# Designing a nanobody against kinesin light chain

The target is kinesin light chain from Prymnesiophyceae: MGARVHALFGSGRYSEALNVAEQQMRLLKESYGVSHHEYATAMNNVATLYQALGRYKEAEPLLLEASRIQERTLGNDHPHTVASLSNLATVYEAMGESARAAAMQKLVKEMKVTWEKKQKAASKGRR

The starting nanobody, numbered sequentially along its chain, is: QVQLQESGGGLVQAGGSLRLSCAASERLDDDYSVGWFRQAPGREREFLAQIDLWLGSTYYAESVKDRTTISRDNAKNTVYLEMNNLNADDTGIYFCAAIRFGKYPIPPLYEYWGQGTQVTVSS

In silico complex, binder last:
Amino acid sequence: MGARVHALFGSGRYSEALNVAEQQMRLLKESYGVSHHEYATAMNNVATLYQALGRYKEAEPLLLEASRIQERTLGNDHPHTVASLSNLATVYEAMGESARAAAMQKLVKEMKVTWEKKQKAASKGRR
Amino acid sequence: QVQLQESGGGLVQAGGSLRLSCAASERLDDDYSVGWFRQAPGREREFLAQIDLWLGSTYYAESVKDRTTISRDNAKNTVYLEMNNLNADDTGIYFCAAIRFGKYPIPPLYEYWGQGTQVTVSS
Repeated sequence: MGARVHALFGSGRYSEALNVAEQQMRLLKESYGVSHHEYATAMNNVATLYQALGRYKEAEPLLLEASRIQERTLGNDHPHTVASLSNLATVYEAMGESARAAAMQKLVKEMKVTWEKKQKAASKGRR
Repeated sequence: QVQLQESGGGLVQAGGSLRLSCAASERLDDDYSVGWFRQAPGREREFLAQIDLWLGSTYYAESVKDRTTISRDNAKNTVYLEMNNLNADDTGIYFCAAIRFGKYPIPPLYEYWGQGTQVTVSS
């Protein structure tokens, strides 16, 4: 999927990349429904393009919903959930919502610690 | 404030390789990602590669991914960019930059930027 979006994004053609990414997001919604982690990934891609275009108000709801789907399907501290909330923190910072950004940053740091602990425990159990 | 310093630039022959270093004045925590960009005269700044300091995930621009490697040495607070098979189009000023919490290379959101190091590719 992402080859065309990725190429357009890497060359700074954000508006064109957004059009393609939104189309892909709609197709994934139709194929997998609104509670699937693949749909959440598509929402993150669209939100990233909104951020690159300075359209932070459009990025916020996508990142929030993507994180909720990822939390339910992959886990609260899964790296994909961490990524969505990390991006949301940058969106809040760009919107001048410092209290929300700080709260999100604190949560992300706690999630990373929890994930690391789970990986160490799994590593010891799997040896 | 974190200061970033690039090094390793200079004159390189076409077909050769470069290895650039981005040293941070203090340890960047794992909430940061470090990216490399370049700018040729008269052109816009171009993203090359980014590495996330938490899990080490990398992201490369499609145009250079086949010949470019980004890596890190946490003990030295240093991120490296290696690029092979250089040509004249690779001439420009190379910058490193750091972004906190951002997972994708969005230049306006990068918080810290180095001053840049010149790379000149000769034939």

Every structure and binding outcome here is a computed prediction, with no measurement behind it.

## CDR2 and CDR3

The first design is L55F/P105Y. The binder's L55 rests on target P79, and its P105 on target F9. The pair is predicted to reduce affinity sharply, so the starting sequence remains the template. No reliable pose emerges, perhaps because one or both larger rings do not fit.

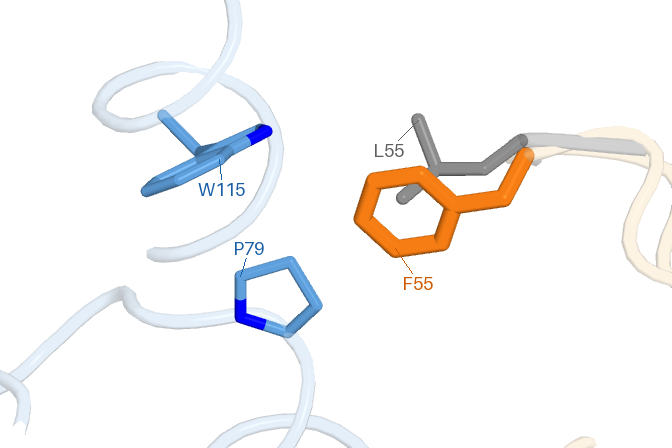
L55F overlaid on the earlier pose near target P79 and W115, with the old side chain gray, the new one orange and target residues blue. Each close-up shows one of several predicted models, with close polar atoms joined by dashes; the discussion ignores those that don't recur across predictions.

F101N/L109H replaces a ring lying against target S86, Q105 and V108, and a leucine grazing target Q51, Y56 and T90. Introducing both greatly lowers predicted affinity. The binder has no clear placement, possibly for want of the ring's nonpolar surface.

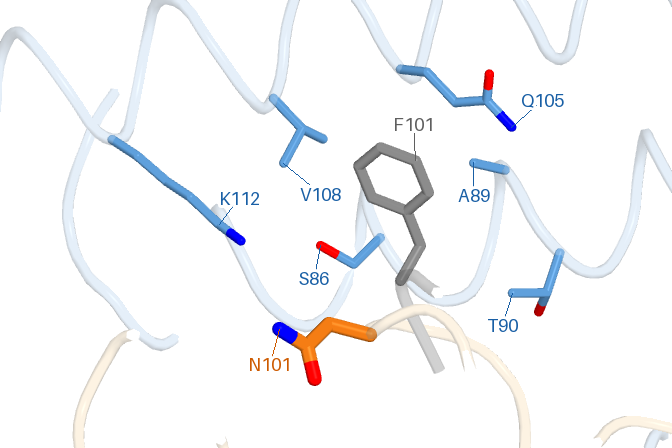
F101N overlaid on the earlier pose near target S86, Q105 and V108.

P107I changes a CDR3 proline that only brushes target Y14. The predicted effect on binding is positive, and this design becomes the template. Isoleucine also just brushes Y14, so the contacts do not explain the gain.

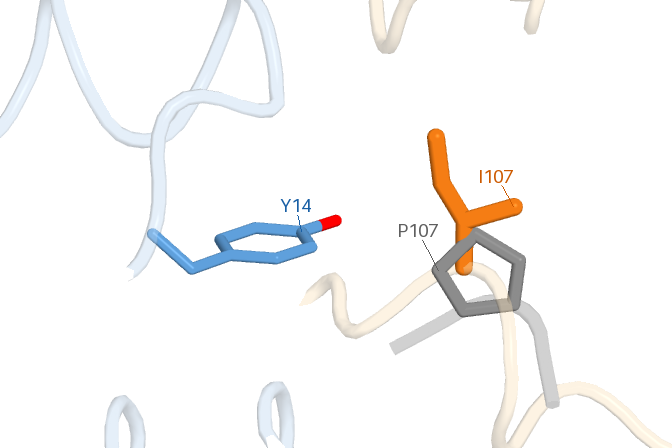
P107I beside target Y14.

K103N/Y104F alters two neighbors. Binder K103 meets target A83 and S86, bonds through its backbone to N87 and sits near the like-charged K112; binder Y104 meets target T48 and N87. Neither variant nor template is predicted to bind better, so the template stays. Asparagine keeps the A83 and N87 contacts, but the phenylalanine hardly engages and binder P105 leaves target F9. Lost packing may offset reduced repulsion.

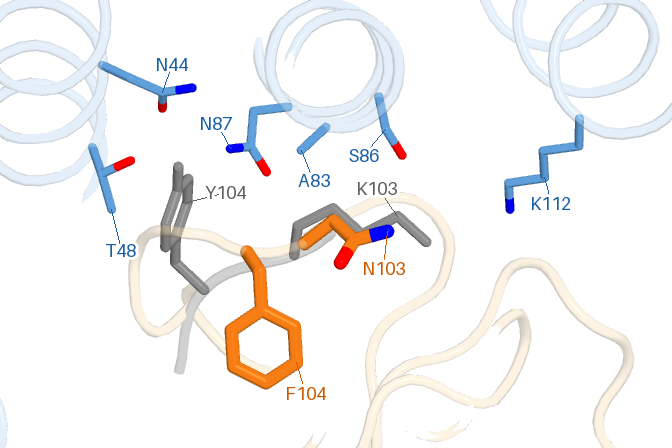
K103N/Y104F among target T48, A83, N87 and K112.

Y59F removes the hydroxyl from a CDR2 tyrosine with no consistent contact in this template. The change is computed to be affinity-neutral and is not kept. The ring settles against target H6, apparently to little benefit.

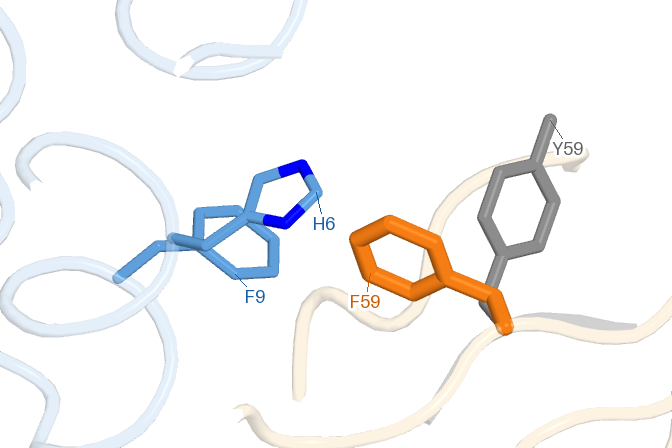
Y59F beside target H6 and F9.

## CDR3 and nearby CDR1

D29E/F101L lengthens a CDR1 acid that skims target K109 and replaces the ring on target S86, Q105 and V108. These mutations cut predicted affinity steeply, leaving no convincing pose. Leucine may be a poor substitute for a flat ring, though D29E could contribute.

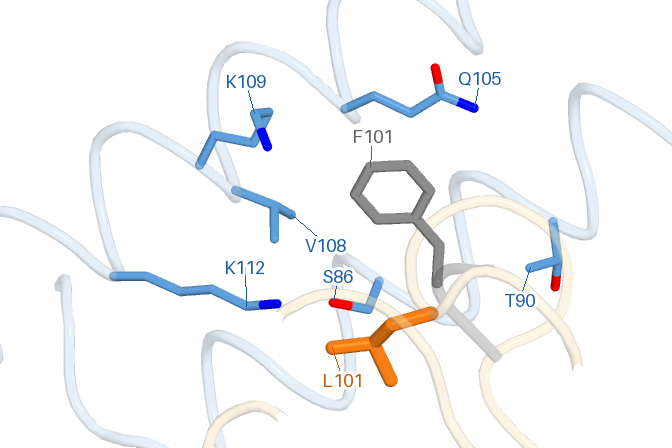
F101L overlaid on the earlier pose near target S86, Q105 and V108.

F101T changes that same ring alone. Its modelled effect is strongly negative, and the complex cannot be placed reliably. This isolates position 101: a small, polar side chain probably cannot cover the helical surface that phenylalanine does.

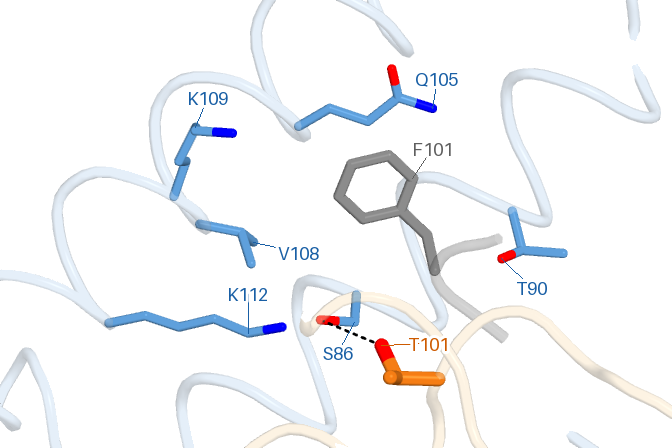
F101T with target S86, Q105, V108 and K109.

P105V/I107R swaps a proline on target F9 and an isoleucine at the edge of target Y14. The template is by far the better predicted binder. The variant finds no definite pose, which could reflect a looser loop, a poorly accommodated charge, or both.

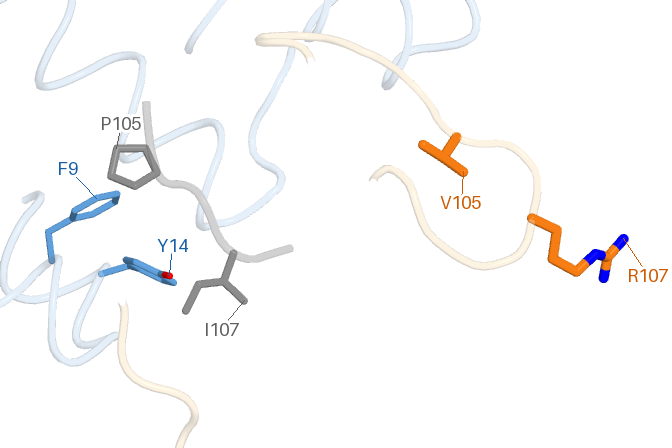
P105V/I107R overlaid on the earlier pose near target F9 and Y14.

K103F/P108I replaces the lysine near target A83, S86, N87 and K112, plus a proline grazing target Y14 and A52. The pair enhances predicted affinity and becomes the template.

Binder F103 lies on target A83 and S86, while I108 only skims target F9. The pose shifts: binder P105 and I106 leave target F9 and T48 respectively, framework F37 meets target G10, and framework E44 forms a salt bridge with target R13. This reseating may explain the gain, though neither mutation can be credited alone.

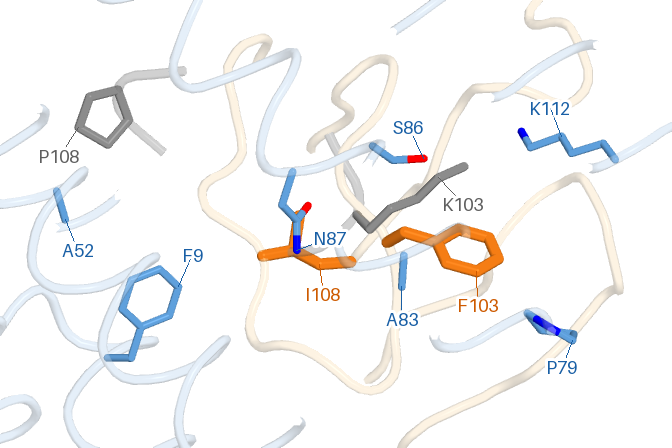
K103F/P108I with target F9, A83, S86 and K112.

F101R puts a charge in place of the ring still resting on target S86, Q105 and V108. Introducing it decreases predicted affinity drastically, and no dependable pose remains. Arginine probably packs less well, and nearby target lysines may repel it.

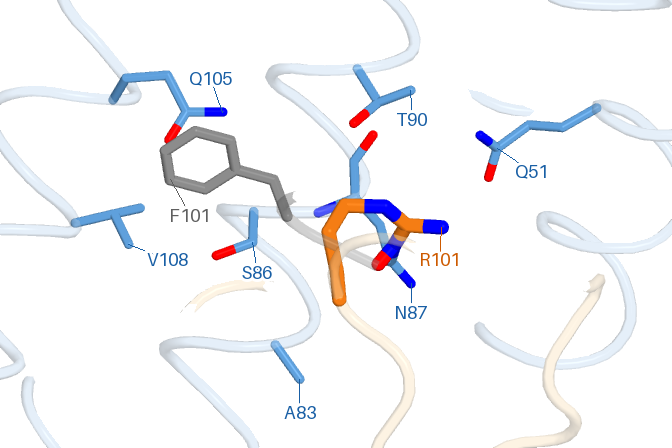
F101R among target S86, T90, Q105 and V108.

F101L/I107V changes that ring along with binder I107, now nestled among target H6, F9, N45, T48 and L49. The computed effect is strongly negative. In a shifted pose, L101 keeps only target S86, and V107 scarcely reaches target H6. Both side chains may be too small for their sites.

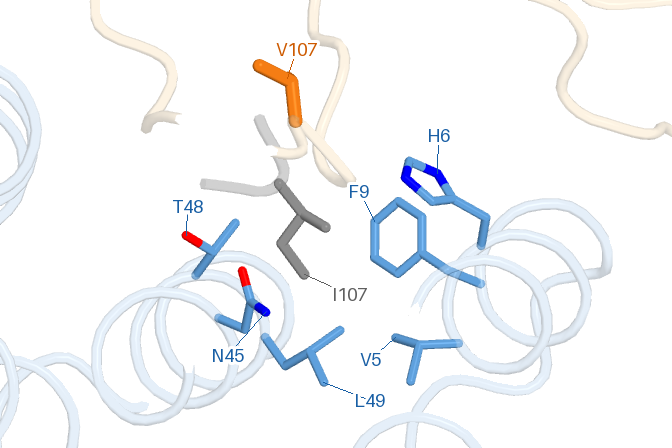
I107V with target H6, F9, N45, T48 and L49.

## Around target N44, N45 and N87

F103G/I106Y removes the ring on target A83 and S86 and replaces an isoleucine touching target N44, A83 and N87. The variant is the better predicted binder and takes over as template.

The backbone of binder G103 hydrogen-bonds to target N87. Binder Y106 lies against target T41, N44 and A83, bonding to Q70 and the backbone of H80, and binder D31 gains packing against target K109. Glycine's flexibility and tyrosine's fit to this polar patch could each help.

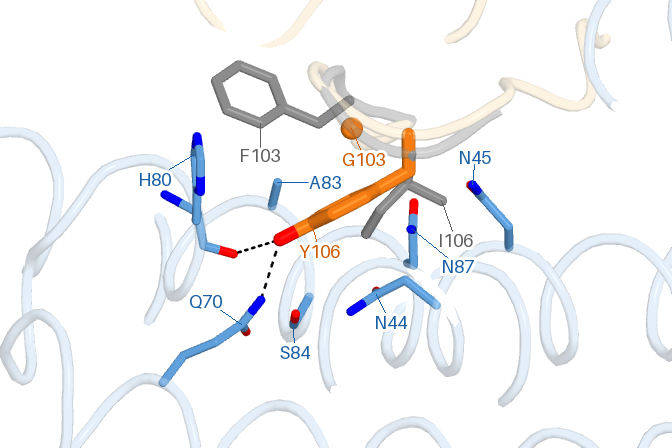
F103G/I106Y with target N44, Q70, H80 and N87.

D31K/I107L reverses a charge that touches target K109 and pairs with K112, and reshapes the side chain lodged among target V5, H6, F9, N45, T48 and L49. The change is predicted to be severely affinity-reducing, with no trustworthy pose. Repulsion between lysines is a plausible cause, and leucine's different branching may add to it.

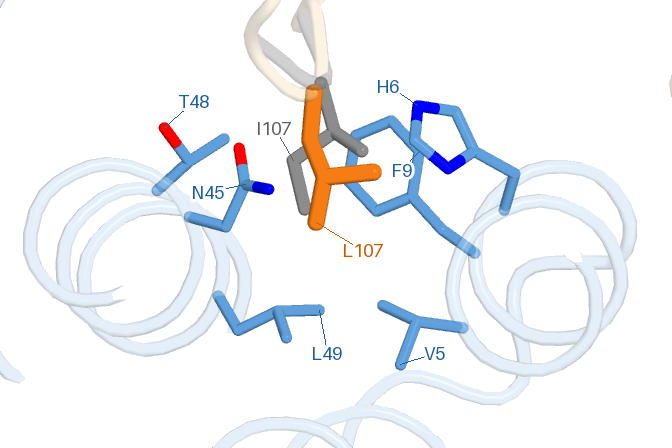
I107L among target V5, H6, F9, N45, T48 and L49.

Y106F/I107P strips the hydroxyl from the tyrosine bonded to target Q70 and H80, and puts proline in the isoleucine's pocket. Together they lower predicted affinity. Binder F106 moves onto target V5, H6, N45 and T48, P107 holds only target F9, and framework links to target G10 and R13 break. The ring seems an incomplete stand-in for isoleucine.

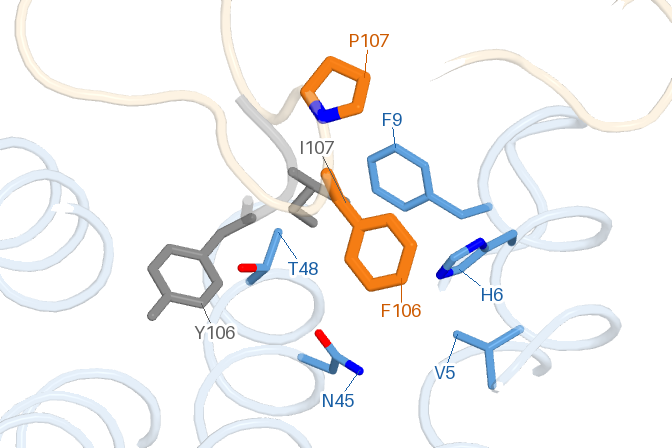
Y106F/I107P near target H6, F9 and T48, with the old binder overlaid on the new pose.

Y106S shrinks the same tyrosine, which also covers target T41, N44 and A83. The predicted effect is neutral, and the template is retained. Serine touches target N44 and hydrogen-bonds to N87, suggesting that a small polar residue can serve about as well.

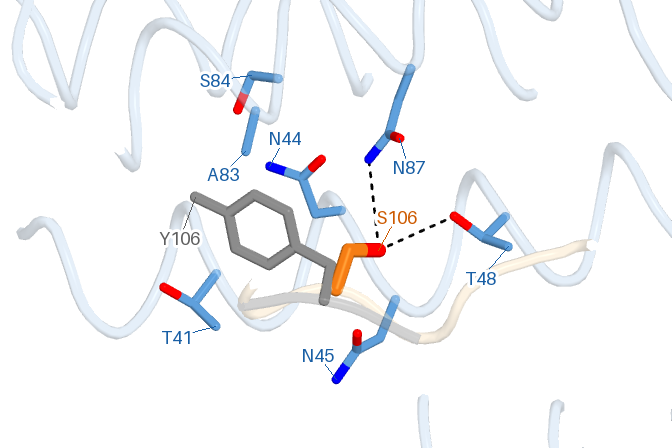
Y106S with target T41, N44, A83 and N87.

## CDR2 and its CDR3 neighbors

W54N/Y59T removes two aromatics. Binder W54 spans target P79, V82, K112 and W115 and bonds to E116, while Y59 now leans on target H6. The template is expected to bind far better. The variant lacks a settled pose, plausibly because small polar groups cannot replace so much packing.

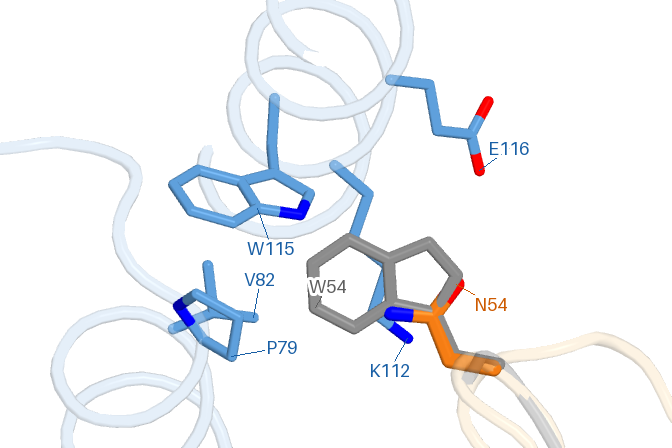
W54N overlaid on the earlier pose near target P79, V82, K112 and W115.

Y59H/G102S alters the tyrosine on target H6 and a glycine lightly touching target S86, N87 and T90. The pair reduces modelled affinity. Histidine makes no lasting contact, while serine meets target A83 and bonds through its backbone to N44 and N87. The pose shifts and binder F37 leaves target G10, so the losses may outweigh the new bonds.

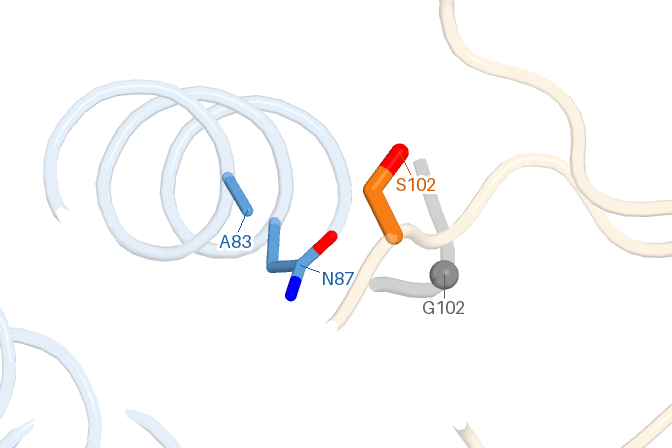
G102S near target A83 and N87, with the old binder overlaid on the new pose.

Y59H/P105R changes that tyrosine and a proline now resting on target H80. Introducing both greatly weakens predicted binding. Histidine again disengages, arginine merely grazes target T41, N45 and T48, and binder Y106 loses target T41 and N44. The proline may help hold CDR3 in shape.

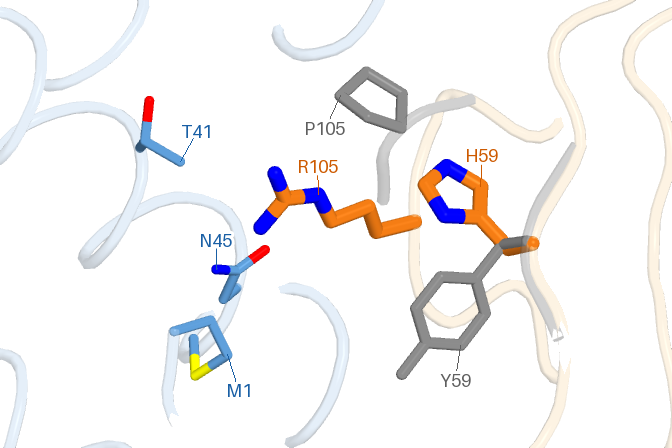
Y59H/P105R with target M1, T41 and N45, the old binder overlaid on the new pose.

## The whole interface

The best design carries F103G/I106Y/P107I/P108I and is predicted to bind far better than the start, with a confidently modelled interface: QVQLQESGGGLVQAGGSLRLSCAASERLDDDYSVGWFRQAPGREREFLAQIDLWLGSTYYAESVKDRTTISRDNAKNTVYLEMNNLNADDTGIYFCAAIRFGGYPYIILYEYWGQGTQVTVSS

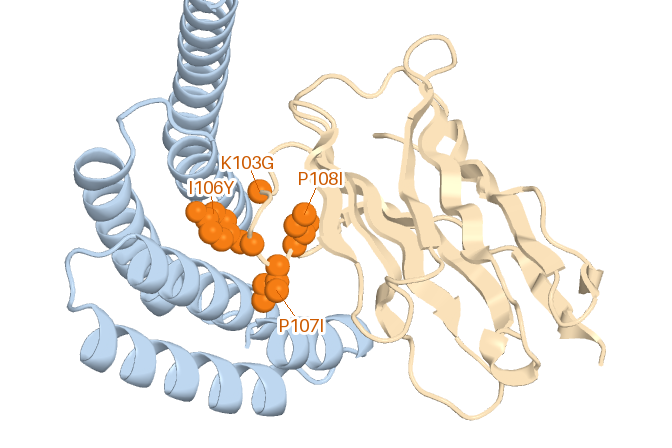
The final complex, with the target pale blue, the binder pale orange and side chains that differ from the start as orange spheres.

The predictions favor a binder with three nonpolar anchors: phenylalanine at 101 against target S86, Q105 and V108; isoleucine at 107 in the pocket around target H6, F9 and L49; and tryptophan at 54 beside target P79 and W115. The case for F101 is clearest, since I107 and W54 are only replaced alongside other mutations.

Around these anchors, the models favor an acid at binder position 31 facing target K112, an aromatic tyrosine or phenylalanine at 59, and a CDR3 with glycines at 102 and 103 and proline at 105. Position 106 accepts tyrosine or serine, each hydrogen-bonding to the polar patch. The preferred pose also brings framework F37, E44 and R45 against target G10 and R13.

The predictions argue against shrinking the anchors and against adding positive charge: every design that introduces lysine or arginine, at binder position 31, 101, 105 or 107, fares far worse, although only F101R tests such a mutation alone.